Engineer: A loop lysine facing a cluster of antibody aspartates marks this site on tRNA 2-thiouridine synthesizing protein E from Candidatus Kentron sp. FW.

The target sequence is: MTESMQDIMHPGANSGSDPDFPHAPEGWTRSDAERIAKEEGITLTDEHWGVIHDMQEFYDKHPEPHIHVRELNDALEEKYHINGGIKHLYQLFSGGPTVQGCRIAGLKLPIEGEDHS

The starting antibody Fv is: VH: EVQLQESGPSLVKPSQTLSLTCSVTGDSITSNYWSWIRKFPGNKLEYMGYIDYDGDTYYHPSLKSRISITRDTSKNQYYLQLNSVTTEDTATYYCARFLLDYWGQGTSVTVSS VL: DIVLTQSPATLSVTPGDSVSLSCRASQSVDFALHWYQQKSHESPRLLIKYAFISVSGIPSRFSGSGSGTDFTLSINSVETEDFGMYFCQQSFLMPFTFGGGTKLEIK

Here is the predicted structure of the unmutated complex.
């Protein structure tokens, strides 16, 4: 914990994003993701990491306030339909691929209401 | 085991502010999202809003001019304030963890002169 | 807001019967539909999350199915402790919304 914060503050650490997660939000680490996942009772597999990567990429390419739940779900379903589609994502993230996925990926929930924006 | 318990007054006069406390044990309020829900006479349930792990909030659009959800992380508590209440705010109020898997026992609030 | 319509409003059955409760959404909520039981003077109790995922500690006679706009809660062989109100709730879009409920009562 303390060592992780000091590593972040070191000059060499400040320039590197995780090369496997180039779209990660500022300050996100895999250690944070694993800690949150453990608290929620899931173990992150390679498939989980793939979904996390894809969600971060989607957010990077669709900045707030333009994040819409249906567009996110459509993009994920298109990529994962051969693995059982959107239902498979709910099996993978039993706390919900959007809610649980956003927490683990360091993303704010898409807050799309009935507005006409 | 996660447990939530609401506390606050059972009677509030019109035009006053309703203030409720949710005390959480078995989980840290900084590790999840935390909600307020109310149930009107006649069994209608309304989701009021949440506070997330960073202290950011969401409010139901119909309430956002009158509602405030805050927290005290040192007490592991979060709070509901509803301003300018009317008799239409008479309901049982619940706190719950975000995905509504753990609920408090509920507290009945009557708005009456 | 996404409107959830539950039917029937009241379901009268004898213990041992098998029943199905319906919840229909005004627009697709994918699998983000949850079922709760609420007995008199108690808080709601989560039974099924995400349409089909069983909650730990809930009797296996409760099961859920459906996706999109049409969802079903099934109770195989109703027991006397199952009587009460049943609500569906969607978590697909804010604000979260609830159905009007189905009352399960003894015939």
């Amino acid at each position: 914990m303390t060592e992780s914060m000091q590593d972040i503050m070191h000059p060499g650490a400040n320039s590197g994003s995780d090369p496997d997660f180039p779209h990660a939000p500022e300050g996100w680490t895999r250690s944070d993701a694993e800690r949150i996942a453990k608290e929620e009772g899931i173990t992150l597999t390679d498939e989980h990491w793939g979904v996390i990567h894809d969600m971060q990429e989607f957010y990077d390419k669709h900045p707030e306030p333009h994040i819409h739940v249906r567009e996110l779900n459509d993009a994920l379903e298109e990529k994962y339909h051969i693995n059982g589609g959107i239902k498979h994502l709910y099996q993978l993230f039993s706390g919900g691929p959007t809610v649980q996925g956003c927490r683990i990926a360091g993303l704010k929930l898409p807050i799309e209401g009935e507005d006409h924006s | 085991e996660v447990q939530l318990q609401e506390s606050g007054p059972s009677l509030v006069k019109p035009s006053q502010t309703l203030s409720l406390t949710c005390s959480v044990t078995g989980d840290s309020i900084t590790s999840n999202y935390w909600s307020w829900i109310r149930k009107f006479p006649g069994n209608k349930l309304e989701y009021m809003g949440y506070i997330d792990y960073d202290g950011d909030t969401y409010y139901h659009p119909s309430l956002k001019s009158r509602i405030s959800i805050t927290r005290d992380t040192s007490k592991n508590q979060y709070y509901l304030q509803l301003n300018s209440v009317t008799t239409e705010d008479t309901a049982t109020y619940y706190c719950a963890r975000f995905l509504l898997d753990y609920w408090g026992q509920g507290t009945s609030v009557t708005v009456s002169s | 807001d996404i409107v959830l319509t539950q039917s029937p409003a009241t379901l009268s059955v004898t213990p041992g019967d098998s029943v199905s409760l319906s919840c229909r959404a005004s627009q697709s909520v994918d699998f983000a539909l949850h079922w709760y039981q609420q007995k008199s003077h108690e808080s709601p109790r989560l039974l099924i999350k995400y349409a089909f995922i069983s909650v730990s500690g809930i009797p296996s006679r409760f099961s859920g199915s459906g996706s999109g706009t049409d969802f079903t809660l099934s109770i195989n062989s109703v027991e006397t402790e199952d009587f009460g109100m049943y609500f569906c709730q969607q978590s697909f879009l804010m604000p979260f919304t609830f159905g009007g409920g189905t009352k399960l009562e003894i015939k």

Analyst: All structures and outcomes here are computed, and none is measured. H: and L: mark the binder's heavy and light chains, target residues have no prefix, and numbering is sequential along each chain.

That lysine, Lys108, forms salt bridges with H:Asp52, H:Asp54 and H:Asp56. The light chain covers helical patches around Arg70 and Tyr90, plus the loop from Ser94 to Gly96.

Engineer: How does the first trial fare, with H:p.Tyr50Val, L:p.Ser28Trp and L:p.Leu93Lys?

Analyst: It ranks far worse than the start. Originally, H:Tyr50 grazes Leu109, the L:Ser28 backbone hydrogen-bonds to Arg70, and L:Leu93 rests against Val69 and Glu112. A lysine near Arg70 might be repelled, but the variant has no reliable pose and no mutation can be singled out.

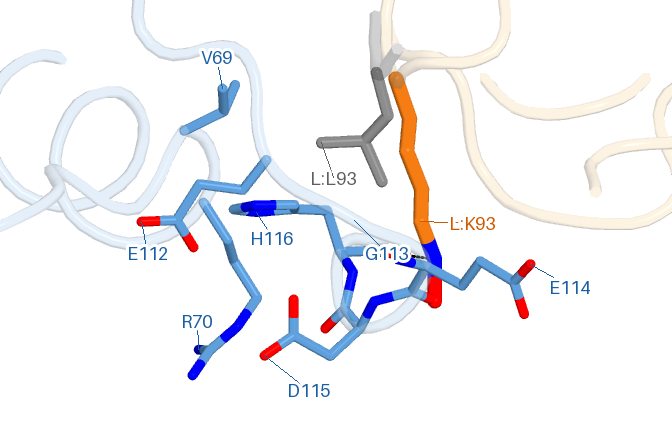
L:p.Leu93Lys is shown near Val69, Arg70 and Glu112, with the old side chain gray, the new one orange and target residues blue. In every panel, a dashed line is a polar contact in that particular model; some don't hold up in repeat predictions, and the text doesn't count them.

Engineer: What about H:p.Phe98Gln, L:p.Phe31Met and L:p.Leu93Met?

Analyst: Predicted affinity falls. The trial removes the H:Phe98 ring from Val99 and Leu109 and the L:Phe31 ring from Ile86, Lys87 and Tyr90, while replacing the leucine beside Val69. Lost aromatic packing is a plausible cause, though the new pose is too uncertain to interpret.

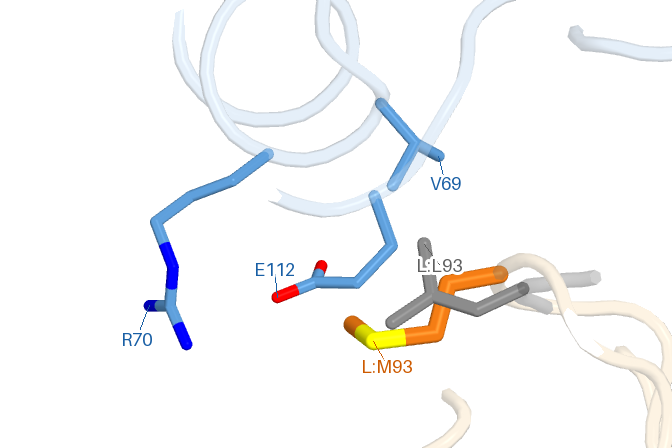
L:p.Leu93Met is shown with Val69, Arg70 and Glu112.

Engineer: And L:p.Phe31Tyr, L:p.Tyr50His and L:p.Phe96Tyr, one in each light-chain CDR?

Analyst: This combination ranks better and becomes the running best. L:Tyr31 keeps the packing against Ile86, Lys87 and Tyr90. L:His50 still lies against Tyr90, Gly95 and Gly96, but its hydrogen bond goes to the backbone of Ser94 instead of Gly95. L:Tyr96 brushes Val99 and Leu109, where phenylalanine had no stable contact, and H:Tyr50 settles onto Leu109. The gain belongs to the set as a whole.

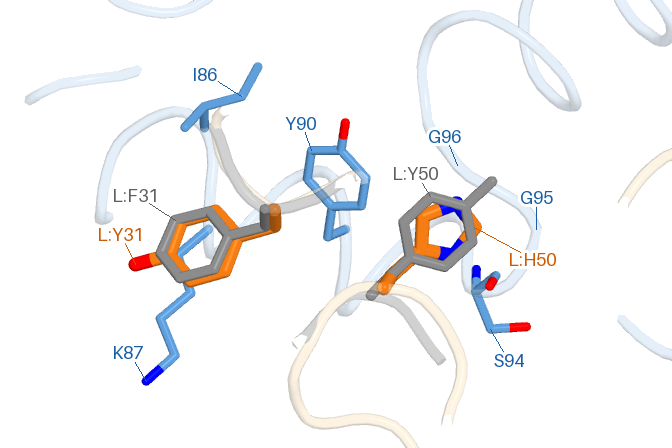
L:p.Tyr50His and L:p.Phe31Tyr are shown with Ile86, Lys87, Tyr90 and Ser94 to Gly96.

Engineer: On that background, what does L:p.Leu93Tyr do in CDR-L3?

Analyst: It is predicted to boost binding and is carried forward. Tyrosine preserves leucine's contact with Val69 and adds a hydrogen bond to Arg70, so a ring with a polar tip seems to suit this mixed surface. Nearby, L:Asp30 trades its hydrogen bond to Asn73 for a salt bridge with Arg70, L:Phe92 gains contact with Asn73, and L:Gln27 loses its bond to Arg70.

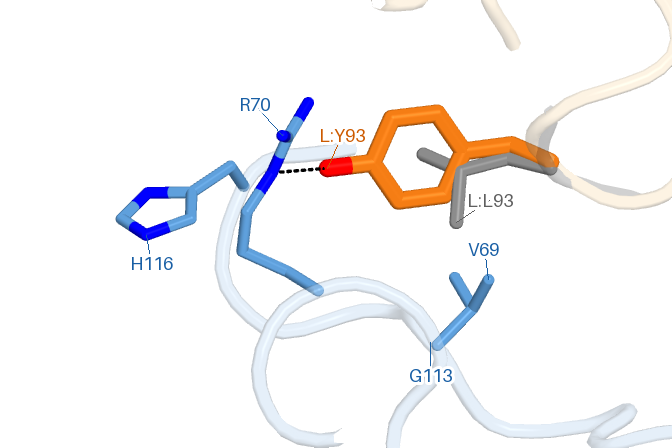
L:p.Leu93Tyr is shown with Val69, Arg70, Gly113 and His116.

Engineer: How about L:p.Ala32Trp in CDR-L1?

Analyst: Predicted affinity falls sharply. The alanine only just reaches Tyr90, and tryptophan yields no dependable pose. There is probably too little room for so large a ring.

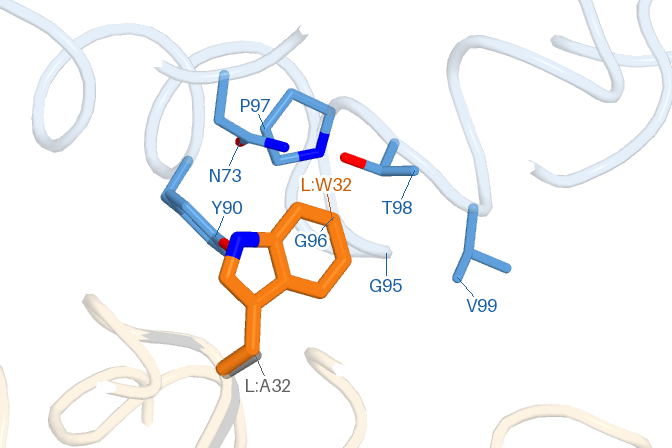
L:p.Ala32Trp is laid onto the earlier design's pose near Asn73, Tyr90 and Gly95 to Val99.

Engineer: What happens with H:p.Tyr33Trp in CDR-H1?

Analyst: It ranks worse. Either ring lies against Arg103 and Leu109, but Arg103's hydrogen bond passes from the H:Ser31 backbone to H:Asn32, and H:Asp27 approaches the similarly charged Glu39. That repulsion may contribute, despite new packing between L:Ala32 and Tyr90.

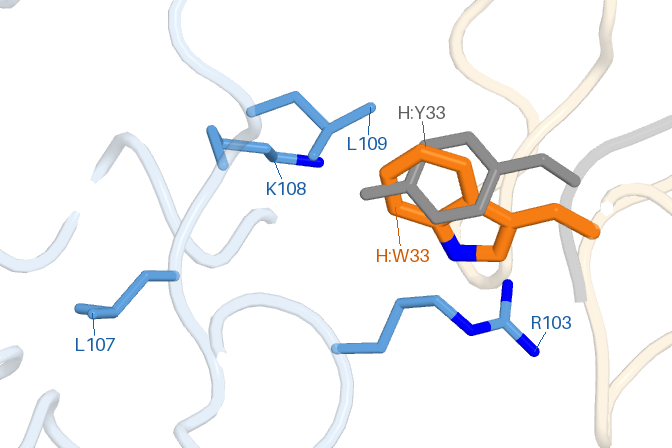
H:p.Tyr33Trp is shown with Arg103, Leu107, Lys108 and Leu109.

Engineer: And L:p.Ile53Met in CDR-L2?

Analyst: Predicted affinity rises, and the mutation joins the running best. Both side chains sit against Ser94. H:Tyr53 gains packing with Arg103, while H:Leu99 loses it with Val99 and L:Lys49 with Ser94. Flexible, unbranched methionine may fit the loop more easily, but the contacts offer no clear explanation.

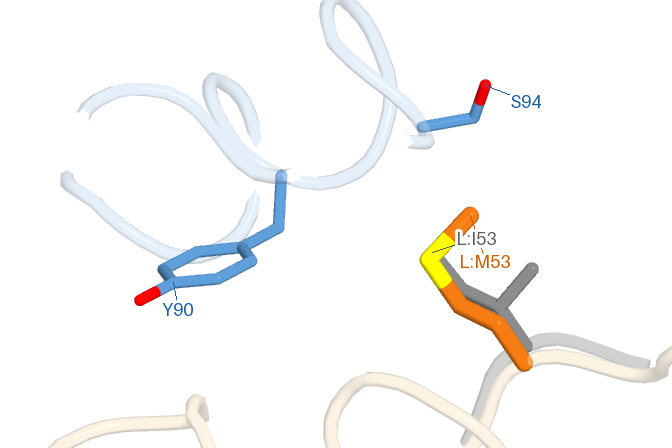
L:p.Ile53Met is shown with Tyr90 and Ser94.

Engineer: What comes of the framework mutation L:p.Lys49Asn together with L:p.Met53His and L:p.Phe92Ile?

Analyst: They are predicted to be severely damaging. L:Asn49 hydrogen-bonds to the backbone of Ser94, a residue the lysine hardly reached. L:His53 keeps Ser94, adds Gln91 and bonds to the Tyr90 backbone. However, the packing of L:Phe92 against Val69, Arg70 and Asn73 gives way to glancing contacts. The pose also moves, taking H:Tyr50 off Leu109 and H:Tyr58 off Ile111. The new hydrogen bonds apparently cannot repay the lost packing.

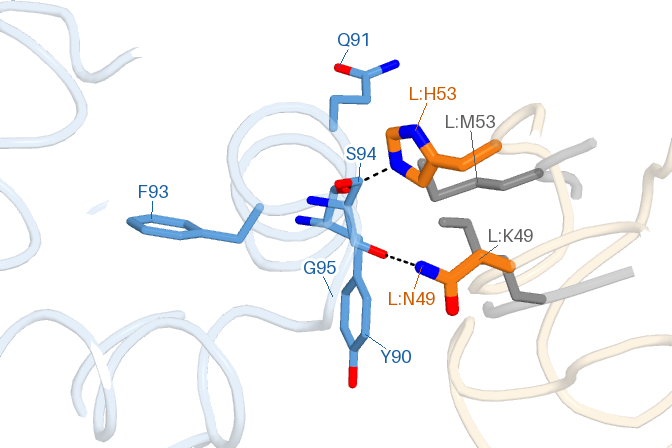
L:p.Met53His and L:p.Lys49Asn are shown with Tyr90, Gln91 and Ser94.

Engineer: How do H:p.Tyr50Trp, L:p.His50Ser and L:p.Phe92Glu compare with the running best?

Analyst: They rank far worse. In an altered pose, H:Trp50 reaches Ile111 as well as Leu109. L:Ser50 retains Tyr90 and the Ser94 hydrogen bond but gives up Gly95 and Gly96. L:Glu92 hydrogen-bonds to Asn73 without replacing phenylalanine's packing. Losing either light-chain ring could be costly, and this trial cannot separate the effects.

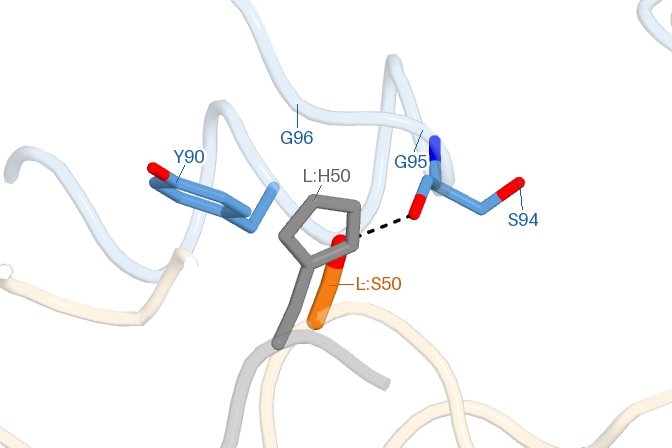
L:p.His50Ser is shown with Tyr90, Ser94, Gly95 and Gly96.

Engineer: What does H:p.Ser31Asn do in CDR-H1?

Analyst: It is predicted to be tolerated, with no real gain, so serine stays. The backbone hydrogen bond to Arg103 is replaced by faint contacts with Glu39 and Arg103, suggesting that this bond is dispensable.

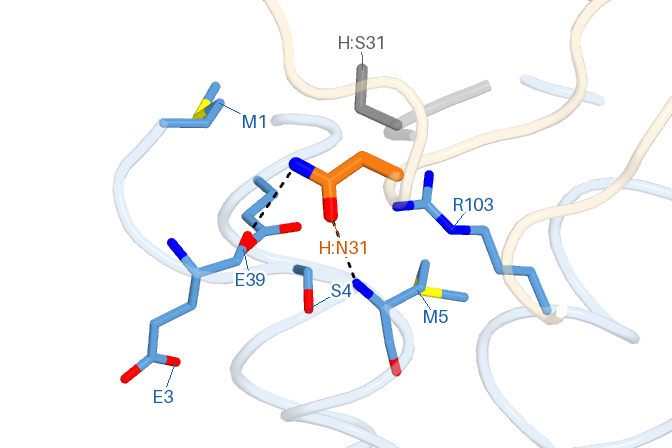
H:p.Ser31Asn is shown with Glu39, Arg103 and residues at the target's N terminus.

Engineer: And L:p.Tyr31Met in CDR-L1?

Analyst: This is predicted to diminish binding greatly. Tyrosine covers Ile86, Lys87 and Tyr90, whereas the methionine variant cannot be placed with confidence. Phenylalanine makes the same contacts as tyrosine, so this helical patch appears to want a flat aromatic ring. Methionine here may also have contributed to the second trial's decline.

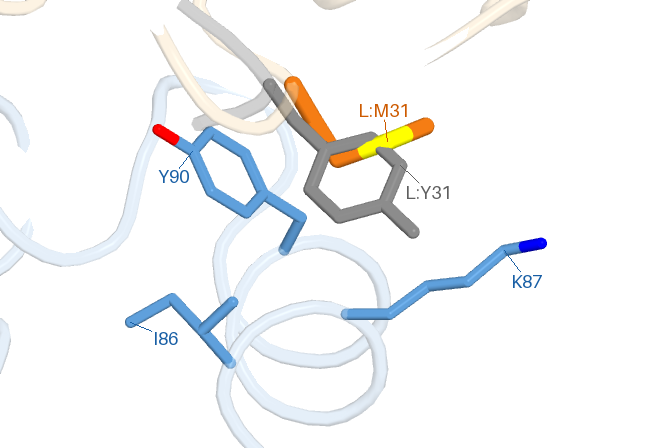
L:p.Tyr31Met is shown with Ile86, Lys87 and Tyr90.

Engineer: What about H:p.Ile29Val in CDR-H1?

Analyst: It ranks about the same and is not kept. Neither residue has a lasting contact with the target, which probably explains why the shortening matters little. Elsewhere, L:Tyr93 exchanges Gly113 for Glu112.

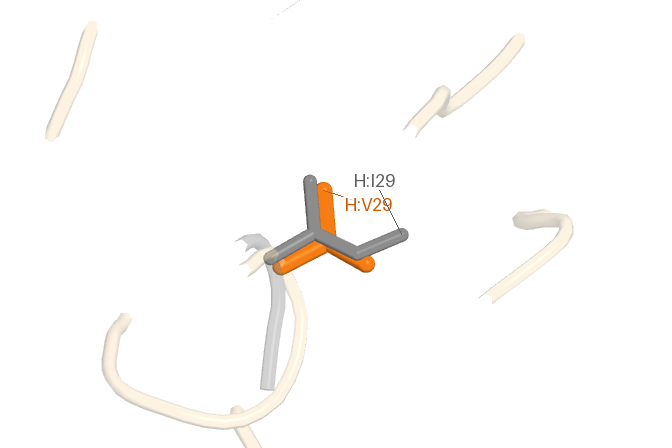
H:p.Ile29Val is shown with no target residue close enough to draw.

Engineer: How does the set L:p.Ser28Gln, L:p.Met53Asn and L:p.Tyr93Asn fare?

Analyst: Predicted affinity falls steeply. In the running best, L:Ser28 bonds to Arg70 through backbone and side chain, L:Met53 meets Ser94, and L:Tyr93 bonds to Arg70 while touching Val69 and Gly113. The polar amides may fail to reproduce that fit, but no trustworthy pose emerges and their individual effects are unknown.

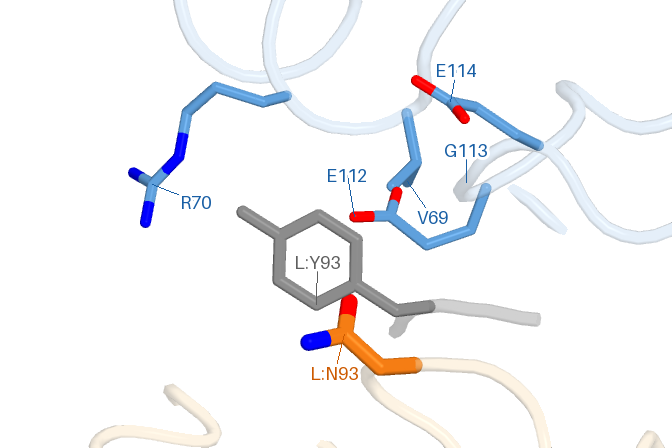
L:p.Tyr93Asn is shown with Val69, Arg70 and Glu112 to Glu114.

Engineer: What is the effect of L:p.Phe92Val in CDR-L3?

Analyst: The design ranks far worse. Phenylalanine spans Val69, Arg70 and Asn73, while valine reaches only Val69. Arg70 also loses its salt bridge with L:Asp30 and its bond to the L:Ser28 backbone, so the ring may help hold that arginine among its partners.

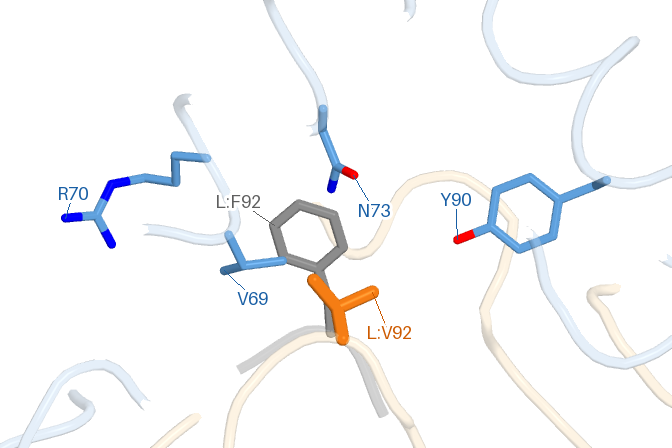
L:p.Phe92Val is shown with Val69, Arg70, Asn73 and Tyr90.

Engineer: And L:p.Phe92Ile by itself?

Analyst: It too is predicted to be highly damaging. Isoleucine keeps only Val69, and the L:Ser28 backbone bond to Arg70 again disappears. Hydrophobicity seems insufficient without the ring's reach and shape. This mutation could account for much of the drop in the earlier combination containing it.

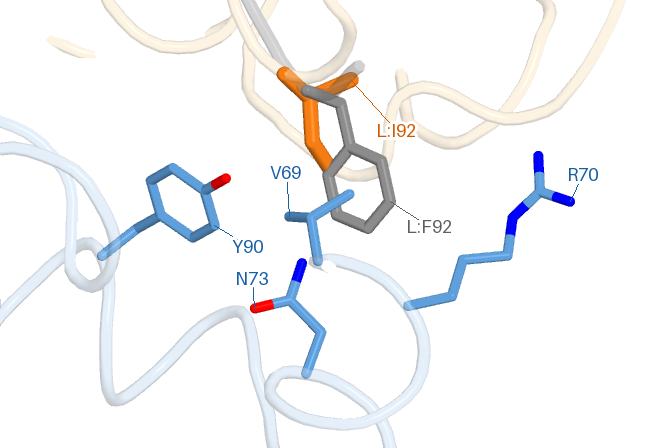
L:p.Phe92Ile is shown with Val69, Arg70, Asn73 and Tyr90.

Engineer: How about H:p.Phe98Leu in CDR-H3?

Analyst: Predicted affinity is essentially unchanged, and phenylalanine stays. Its packing against Val99 becomes a light touch on Val99 and Leu109, while H:Tyr53 moves from Arg103 to Lys108. A smaller hydrophobic residue appears adequate here. Glutamine appears only in a combination, so tolerance for polarity remains unresolved.

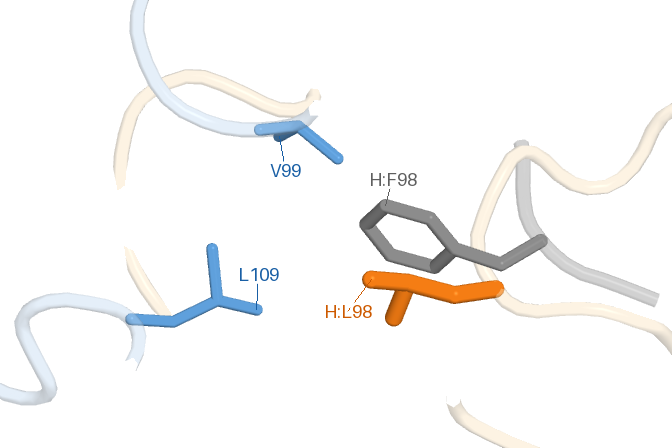
H:p.Phe98Leu is shown with Val99 and Leu109.

Engineer: What follows from H:p.Tyr53Phe, H:p.Asp56Pro and H:p.Tyr58Phe, all in CDR-H2?

Analyst: Together they are predicted to diminish binding strongly. The tyrosines' packing against Arg103 and Ile111 is lost, as is the H:Asp56 salt bridge with Lys108, and none of the replacements holds a contact. Proline removes a charge and may distort the loop, although the missing hydroxyls could also matter.

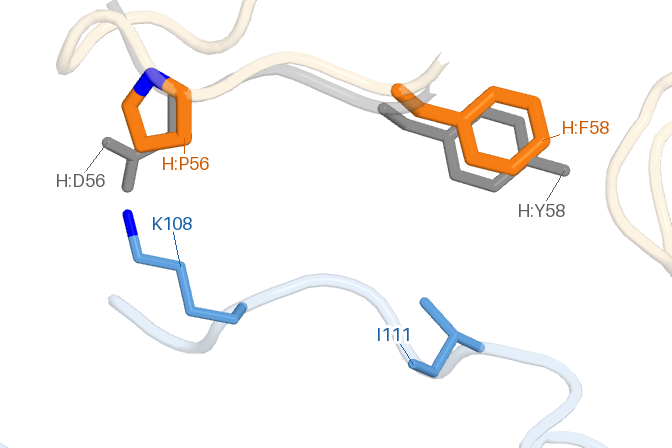
H:p.Tyr58Phe and H:p.Asp56Pro are shown with Lys108 and Ile111.

Engineer: And H:p.Ser31Tyr in CDR-H1?

Analyst: It ranks about level with the running best and is not adopted. Tyrosine leans on Glu39 in place of the backbone bond to Arg103. H:Tyr33 gains Val99, but H:Asp27 nears the negative Glu39 and L:Tyr93 leaves Gly113, so gains and losses may cancel.

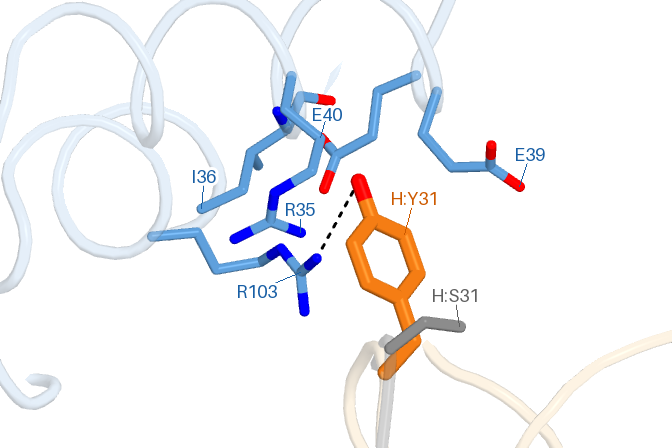
H:p.Ser31Tyr is shown with Arg35, Ile36, Glu39, Glu40 and Arg103.

Engineer: Which design is best overall?

Analyst: The one carrying L:p.Phe31Tyr, L:p.Tyr50His, L:p.Ile53Met, L:p.Leu93Tyr and L:p.Phe96Tyr. It ranks far better than the start, with moderate confidence in its predicted interface.

Its sequence is: VH: EVQLQESGPSLVKPSQTLSLTCSVTGDSITSNYWSWIRKFPGNKLEYMGYIDYDGDTYYHPSLKSRISITRDTSKNQYYLQLNSVTTEDTATYYCARFLLDYWGQGTSVTVSS VL: DIVLTQSPATLSVTPGDSVSLSCRASQSVDYALHWYQQKSHESPRLLIKHAFMSVSGIPSRFSGSGSGTDFTLSINSVETEDFGMYFCQQSFYMPYTFGGGTKLEIK

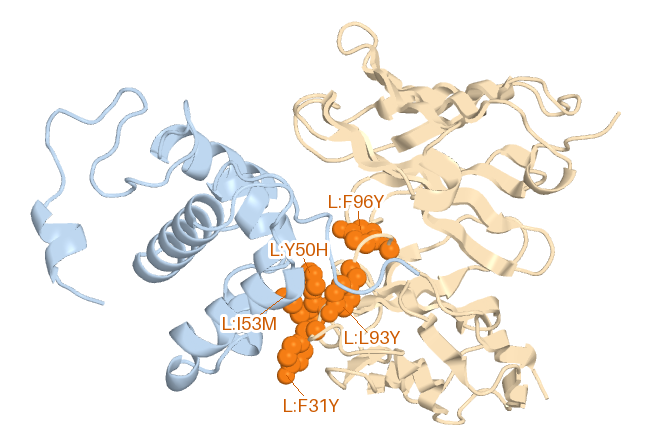
The whole final complex is shown with the target pale blue, the binder pale orange and side chains that differ from the start as orange spheres.

Engineer: What does this target want from a binder?

Analyst: The predictions favor light-chain aromatic rings on its helical patches: L:Tyr31 against Ile86, Lys87 and Tyr90, and L:Phe92 across Val69, Arg70 and Asn73. They also favor polar partners around Arg70, where L:Tyr93 joins L:Ser28 and L:Asp30. At the Ser94 loop they prefer L:Met53 to isoleucine, while L:His50 there and L:Tyr96 in CDR-L3 are supported only as part of a combination.

On the heavy chain, they favor keeping the aspartates around Lys108 and the tyrosines against Arg103, Leu109 and Ile111, with some freedom at H:Ile29, H:Ser31 and H:Phe98. They argue against tryptophan in place of L:Ala32 or H:Tyr33, and against giving up the rings of L:Tyr31 and L:Phe92, even for other hydrophobic side chains.